Researcher: The binder covers a surface of helices, loops and strand on an ABM domain-containing protein, where hydrophobic patches lie among charged side chains.

The target sequence is: MKIITEIVEFNVEENLSKEEFIEIVNDLELKFHSIQSGFIDTELLYDEKSQKWIMIQHWESIEDLKSASSKMFKDSSTEKFRKALKNQTVKMNIIPQIKSWKL

The starting minibinder, our first baseline, is: SNAEKKEEARDERKLIKELKGDYKDFKAEFEAFLKDQKKYGENDKSFIKAAQSGLVLAQSFIDGFKDLLASL

Modelled complex:
């Protein structure tokens, strides 16, 4: 099975500091992603130029990503994260990994 | 090989169909929830926000899978 890269780009509600949002993502990672079958890791980025947040996630299979995505939009453990997003700013790319190097 | 790519494309179309079904079910649950929330007042704004963001995420997953299929 191919490793799947999920890239999500979004804005966060203005009333949240970067530190507050990082804590929300920490909670999401520990309570939701850590127990999802096939979840590998998350990178959280903030692009100062575009003023957008980026999450890069890796999954062991497309089936694992689909299973997690079907839970993501309604699970109680994702609620704080879902509240933090500015609606209509979410863009997602799902791309099978061709190759990786970890030296 | 071309055969492996076609099999993967069929598998991904099946996954997209399943995800669209999940989205439709979640949307129906959310719409039913909104009808009920008109009875409960403004204190549920954060839950409505979370549910609306959930629908945006679900649509984004569907679009992402559709884009992947188109690239095969």
């Amino acid at each position: 099975m191919k490793i799947i890269t999920e890239i999500v780009e979004f804005n966060v509600e203005e009333n949240l500091s970067k530190e507050e949002f990082i804590e929300i993502v920490n909670d999401l990672e520990l309570k939701f992603h850590s127990i999802q079958s096939g979840f590998i890791d998350t990178e959280l980025l903030y692009d100062e130029k575009s003023q957008k947040w980026i999450m890069i996630q890796h999954w062991e299979s497309i089936e694992d990503l689909k299973s997690a995505s079907s839970k993501m939009f309604k699970d109680s453990s994702t609620e704080k994260f879902r509240k933090a997003l500015k609606n209509q700013t979410v863009k997602m790319n799902i791309i099978p990994q061709i190759k990786s190097w970890k030296l | 090989s071309n055969a492996e790519k076609k099999e993967e494309a069929r598998d991904e179309r099946k996954l997209i169909k399943e995800l669209k079904g999940d989205y439709k079910d979640f949307k129906a649950e959310f719409e039913a929830f909104l009808k009920d929330q008109k009875k409960y007042g403004e204190n549920d704004k954060s839950f409505i926000k979370a549910a609306q963001s959930g629908l945006v995420l679900a649509q984004s997953f569907i679009d992402g899978f559709k884009d992947l299929l188109a690239s095969l």

How do they meet?

Modeller: Binder helix 1 runs along target I62, K66 and F73, while helix 2 covers target R82, M92 and I94. None of these binders has been made or tested, so all structures and outcomes are predictions.

Researcher: Would L15→F + L57→A + A58→E in the binder help or hurt the interaction?

Modeller: Hurt, by prediction. In the baseline, L15 rests on target I62, E63 and K66, L57 on target R82 and L85, and A58 on target F73. All three hydrophobic contacts are altered and the variant has no reliable pose, so no single change takes the blame.

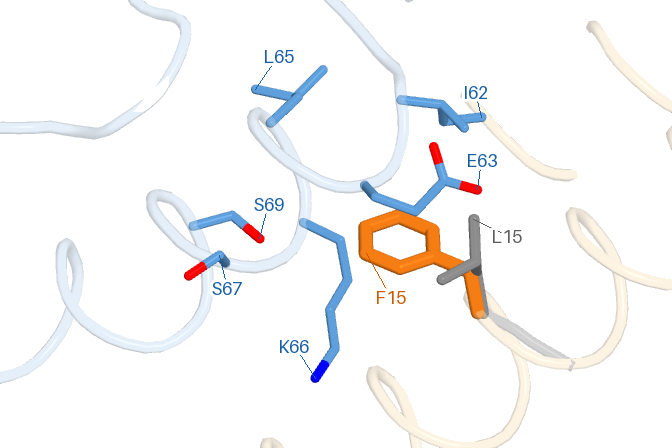
L15→F overlaid on the baseline pose near target I62, E63 and K66, with the old side chain gray, the new orange and target residues blue. The close-ups each come from a single predicted structure, whose polar contacts are dashed; the description keeps to bonds found in a majority of the models.

Researcher: What happens to binding with A50→Q + Q52→E?

Modeller: It is predicted to fall. Binder A50 sits against target R82 and K83, its backbone hydrogen-bonding to R82, while Q52 only grazes target N87. Glutamine may crowd the alanine's site, but the variant's placement is uncertain.

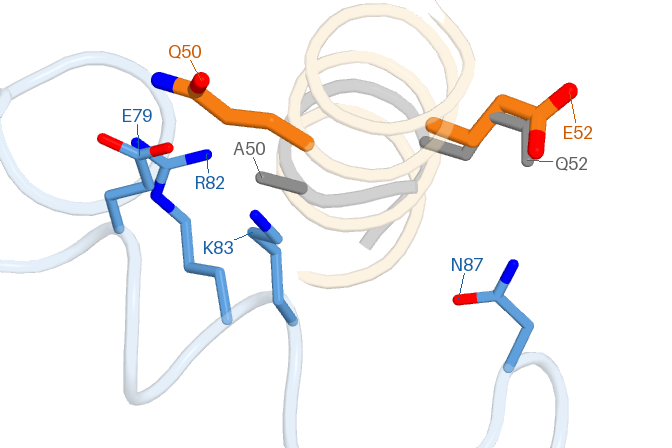
A50→Q + Q52→E beside target E79, R82, K83 and N87.

Researcher: How does L19→F + K49→N + A58→I compare with the baseline in affinity?

Modeller: It is predicted to fall short, with no dependable pose. Binder K49 forms a salt bridge with target E13, which neutral asparagine cannot keep. The other changes add bulk near target K66 and F73 and may also contribute.

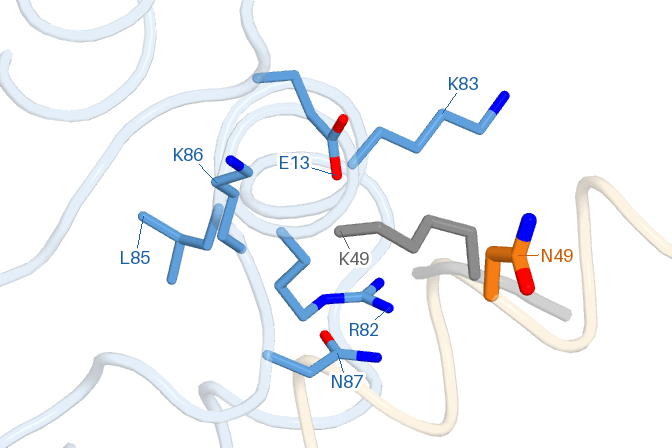
K49→N with target E13, K83 and L85.

Researcher: Does L57→Y + F65→W cost us any binding?

Modeller: Yes, a loss is predicted. Binder L57 contacts target R82 and L85, and F65 nestles among target I62, L65, K66 and I94. Larger side chains may not fit, though the new contacts are unresolved.

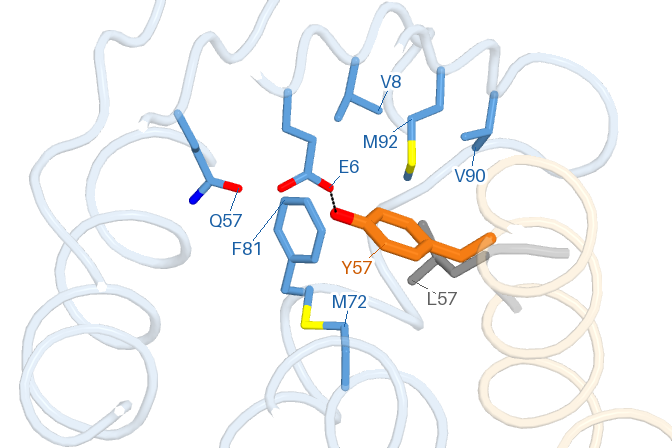
L57→Y among target M72, F81, V90 and M92.

Researcher: Would E18→Q + S53→Y + G54→L help or hurt?

Modeller: It is expected to hurt. Binder S53 hydrogen-bonds to target N87 and the R82 backbone, while E18 skims target K66 and G54 skims target F73 and R82. Two bulky neighbours could obstruct helix 2, but there is no trustworthy pose to check.

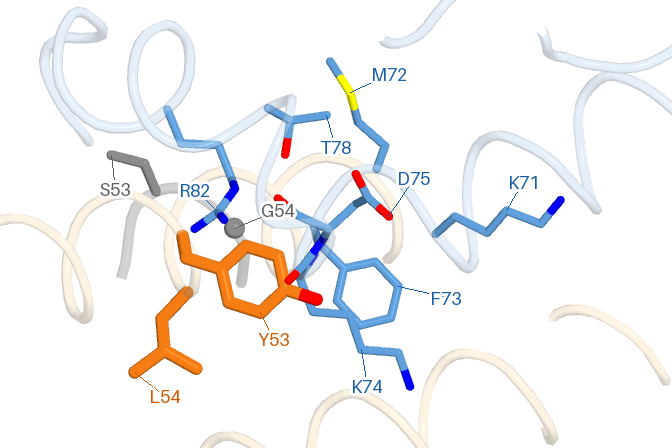
S53→Y + G54→L overlaid on the baseline pose near target M72, F73 and R82.

Researcher: What happens with G54→E + V56→N + G64→V?

Modeller: Predicted binding goes down, and the binder cannot be placed reliably. Binder V56, which lies against target N87 and V90, turns polar, and both glycines gain side chains close to the target. This trial cannot separate those effects.

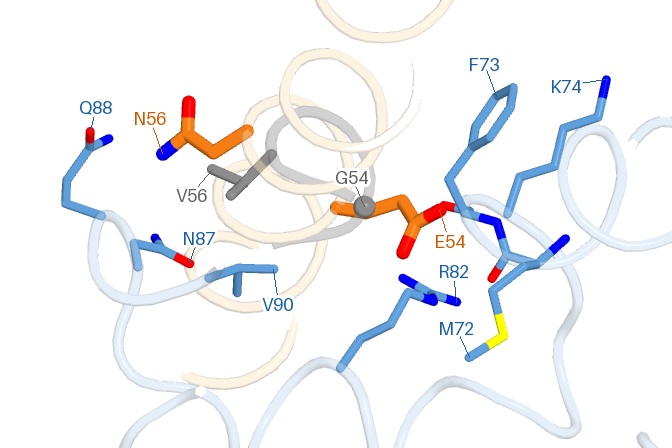
V56→N + G54→E overlaid on the baseline pose near target F73, R82, N87 and V90.

Researcher: How does D22→E compare with the baseline?

Modeller: Its predicted affinity matches closely, so it is not kept. Binder D22 makes a salt bridge with target K66, whereas E22 only brushes target S70 and F73. Binder E8 also loses its bridge to target K2, while L19 gains contact with target S70, perhaps compensating.

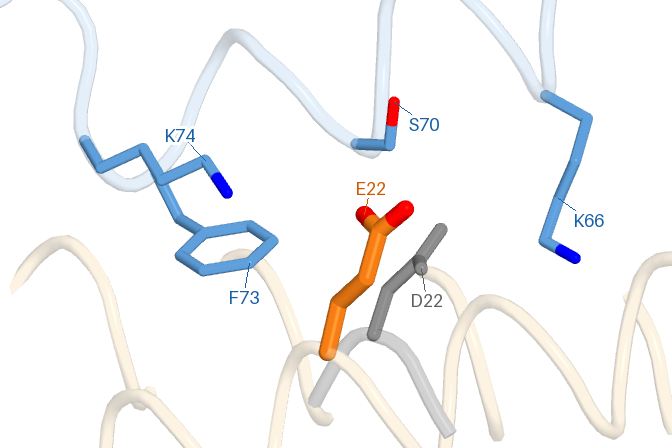
D22→E beside target K66, S70 and F73.

Researcher: Does F61→R cost us anything?

Modeller: No, modelled binding holds, and the baseline stays. Binder F61 lies against target E6, S69, M72 and M92. Arginine gives up target M72 but adds a salt bridge to E6 and a hydrogen bond to S69, suggesting this site accepts polar side chains.

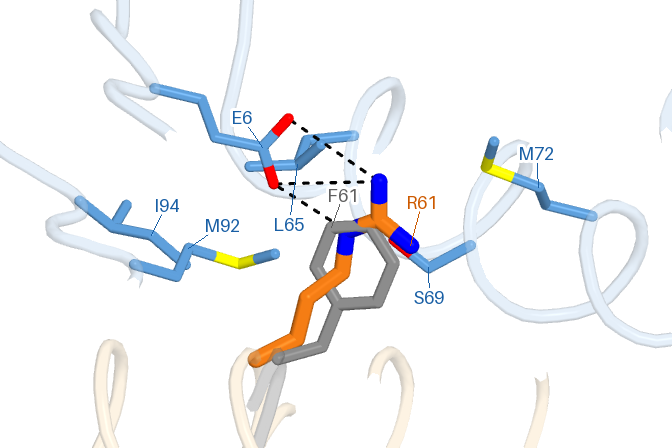
F61→R among target E6, S69, M72 and M92.

Researcher: Would G54→E alone help or hurt?

Modeller: Hurt, according to the prediction, which yields no clear pose. Binder G54 lightly touches target F73 and R82. Its value may lie in having no side chain, which lets the helix approach closely.

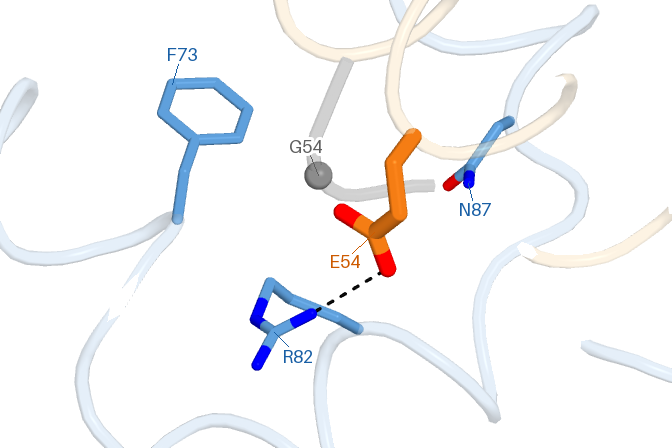
G54→E near target F73, R82 and N87.

Researcher: What happens to binding with S53→M + F61→E?

Modeller: It is predicted to rise, making this the new baseline. Binder M53 trades serine's hydrogen bonds for packing against target R82, L85 and N87. Binder E61 hydrogen-bonds to target S69 but sits near the like-charged target E6. Methionine's packing may outweigh that repulsion, though neither change is isolated.

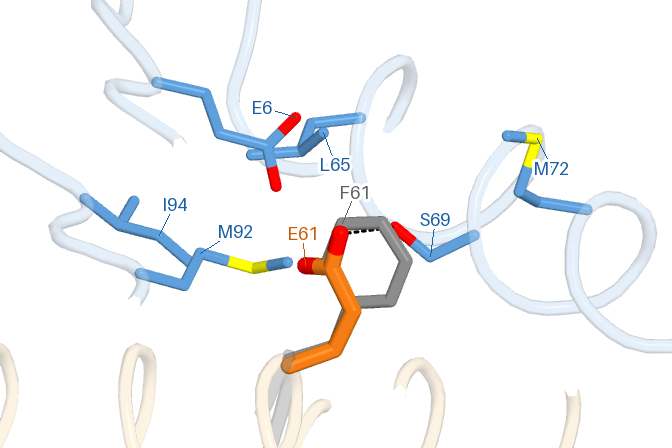
F61→E among target E6, S69 and M92.

Researcher: How does E8→M + L15→I + D22→E compare with that baseline?

Modeller: It far outperforms it in predicted affinity, and all three changes carry forward. Binder M8 reaches target P96, where E8 has no steady partner in this baseline, and E12 gains contact with target I62. Binder I15 keeps target I62 and K66, and E22 keeps target K66, S70 and F73. Such modest differences do not explain so large a gain.

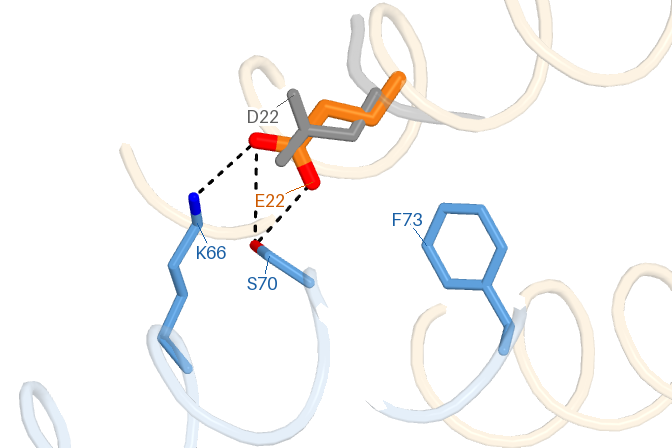
D22→E with target K66, S70 and F73.

Researcher: Does D11→K cost us any binding?

Modeller: No, it gains predicted binding and joins the baseline. Binder D11 sits near target E63, negative beside negative, whereas lysine forms a salt bridge with it. Turning repulsion into attraction probably explains the gain, even though binder M8, E12 and F65 each lose some packing.

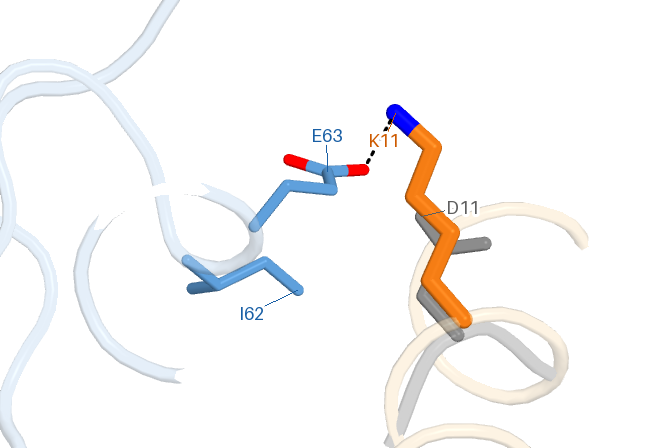
D11→K beside target I62 and E63.

Researcher: Would G64→K help or hurt?

Modeller: It is predicted to hurt badly, leaving no credible pose. Binder G64 just meets target M92 and I94, where a long, charged side chain probably lacks room and faces hydrophobic surroundings.

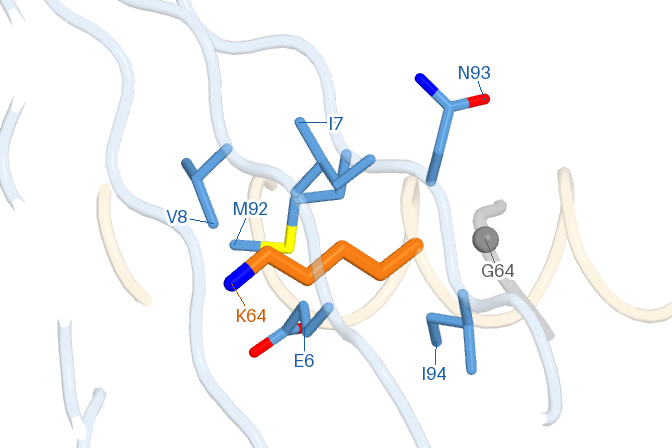
G64→K overlaid on the baseline pose near target E6, M92 and I94.

Researcher: What happens with E22→A + L57→F?

Modeller: Predicted binding drops sharply. Alanine cannot keep binder E22's salt bridge to target K66 or hydrogen bond to target S70. Binder L57 is enclosed by target M72, R82, L85, V90 and M92, where a ring may not fit. With the pose unresolved, either change could be responsible.

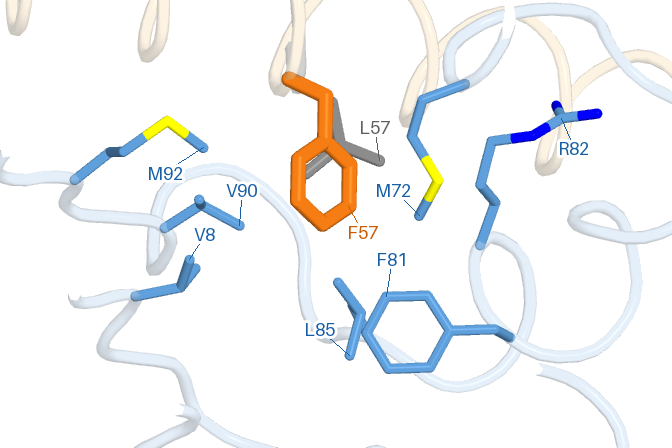
L57→F among target M72, R82, L85, V90 and M92.

Researcher: How does F47→K + A51→Y compare with the baseline?

Modeller: It comes out ahead in predicted affinity, and both changes are kept. Binder F47 has no stable target contact, but K47 forms a salt bridge with target E79. Binder Y51, like the alanine, only grazes target R82, and S60 gains a hydrogen bond to the target V90 backbone. The bridge is a plausible contributor, but this trial does not isolate it.

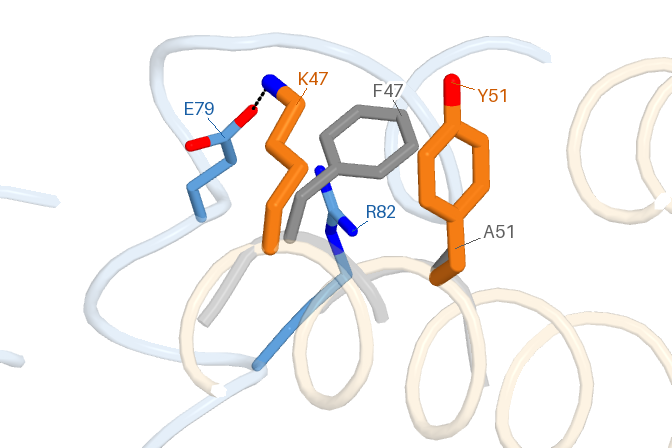
F47→K + A51→Y beside target E79 and R82.

Researcher: Does K11→E + M53→F cost us anything?

Modeller: Yes, computed binding weakens. Binder E11 replaces the salt bridge to target E63 with like-charge repulsion, while F53 touches the same target residues as methionine. Together with D11→K, that points toward charge, though the ring may contribute.

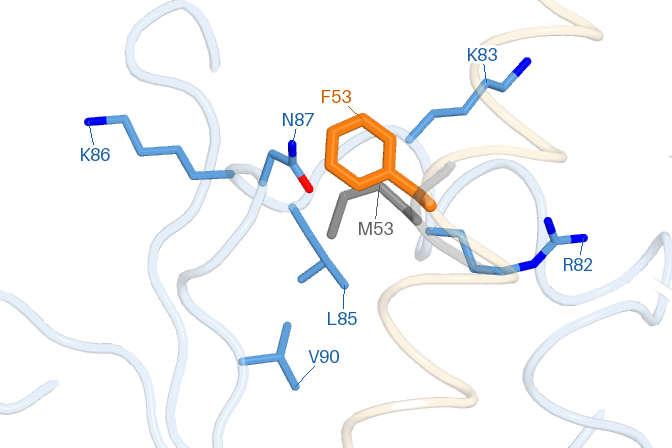
M53→F against target R82, L85, K86 and N87.

Researcher: Would K47→H + G54→R help or hurt?

Modeller: Hurt severely, by prediction. Binder H47 loses the bridge to target E79. Binder R54 reaches target F73 and K74, but E12, E18 and E22 on helix 1 lose packing, suggesting that the added bulk shifts the binder. Each change's share is unknown.

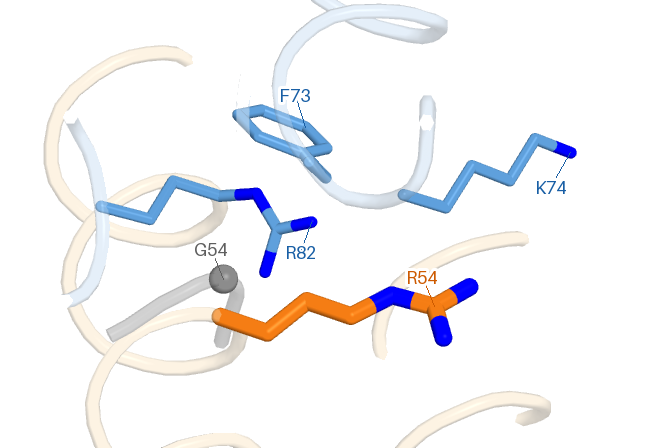
G54→R near target F73, K74 and R82.

Researcher: Which design is best overall?

Modeller: The one carrying E8→M + D11→K + L15→I + D22→E + F47→K + A51→Y + S53→M + F61→E. It is predicted to bind far better than the start, with a confidently modelled interface.

Its sequence is: SNAEKKEMARKERKIIKELKGEYKDFKAEFEAFLKDQKKYGENDKSKIKAYQMGLVLAQSEIDGFKDLLASL

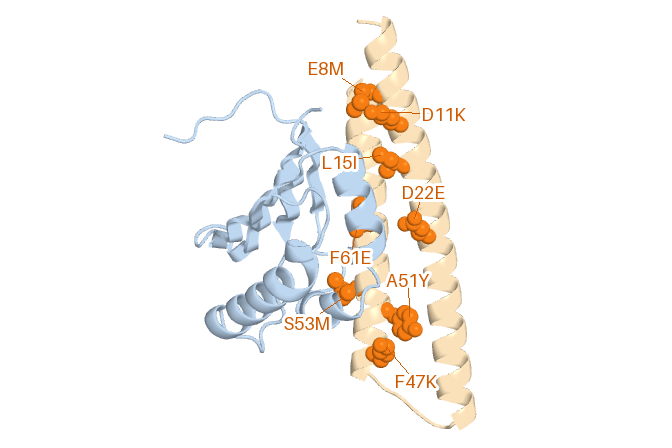
The whole final complex, with the target pale blue, the binder pale orange and side chains that differ from the start as orange spheres.

Researcher: What does this target want from a binder?

Modeller: The predictions favor hydrophobic contacts of fitting size, surrounded by complementary charges. Binder I15 and F65 cover target I62, F26 and A58 meet target F73, and the aliphatic M53, V56 and L57 cover the target stretch from R82 to V90.

Among charges, the clearest preference is a positive side chain at binder 11, facing target E63. The favored design also pairs binder K47 with target E79, K49 with target E13, and E18 and E22 with target K66. Binder 22 accepts either acid, and 61 tolerates polar side chains that hydrogen-bond to target S69.

The predictions favor keeping glycine at binder 54 and 64 and avoiding an acid at 11. They also lean against replacing binder L57 with alanine or an aromatic ring, or enlarging A50 or A58, although that evidence comes only from combined changes.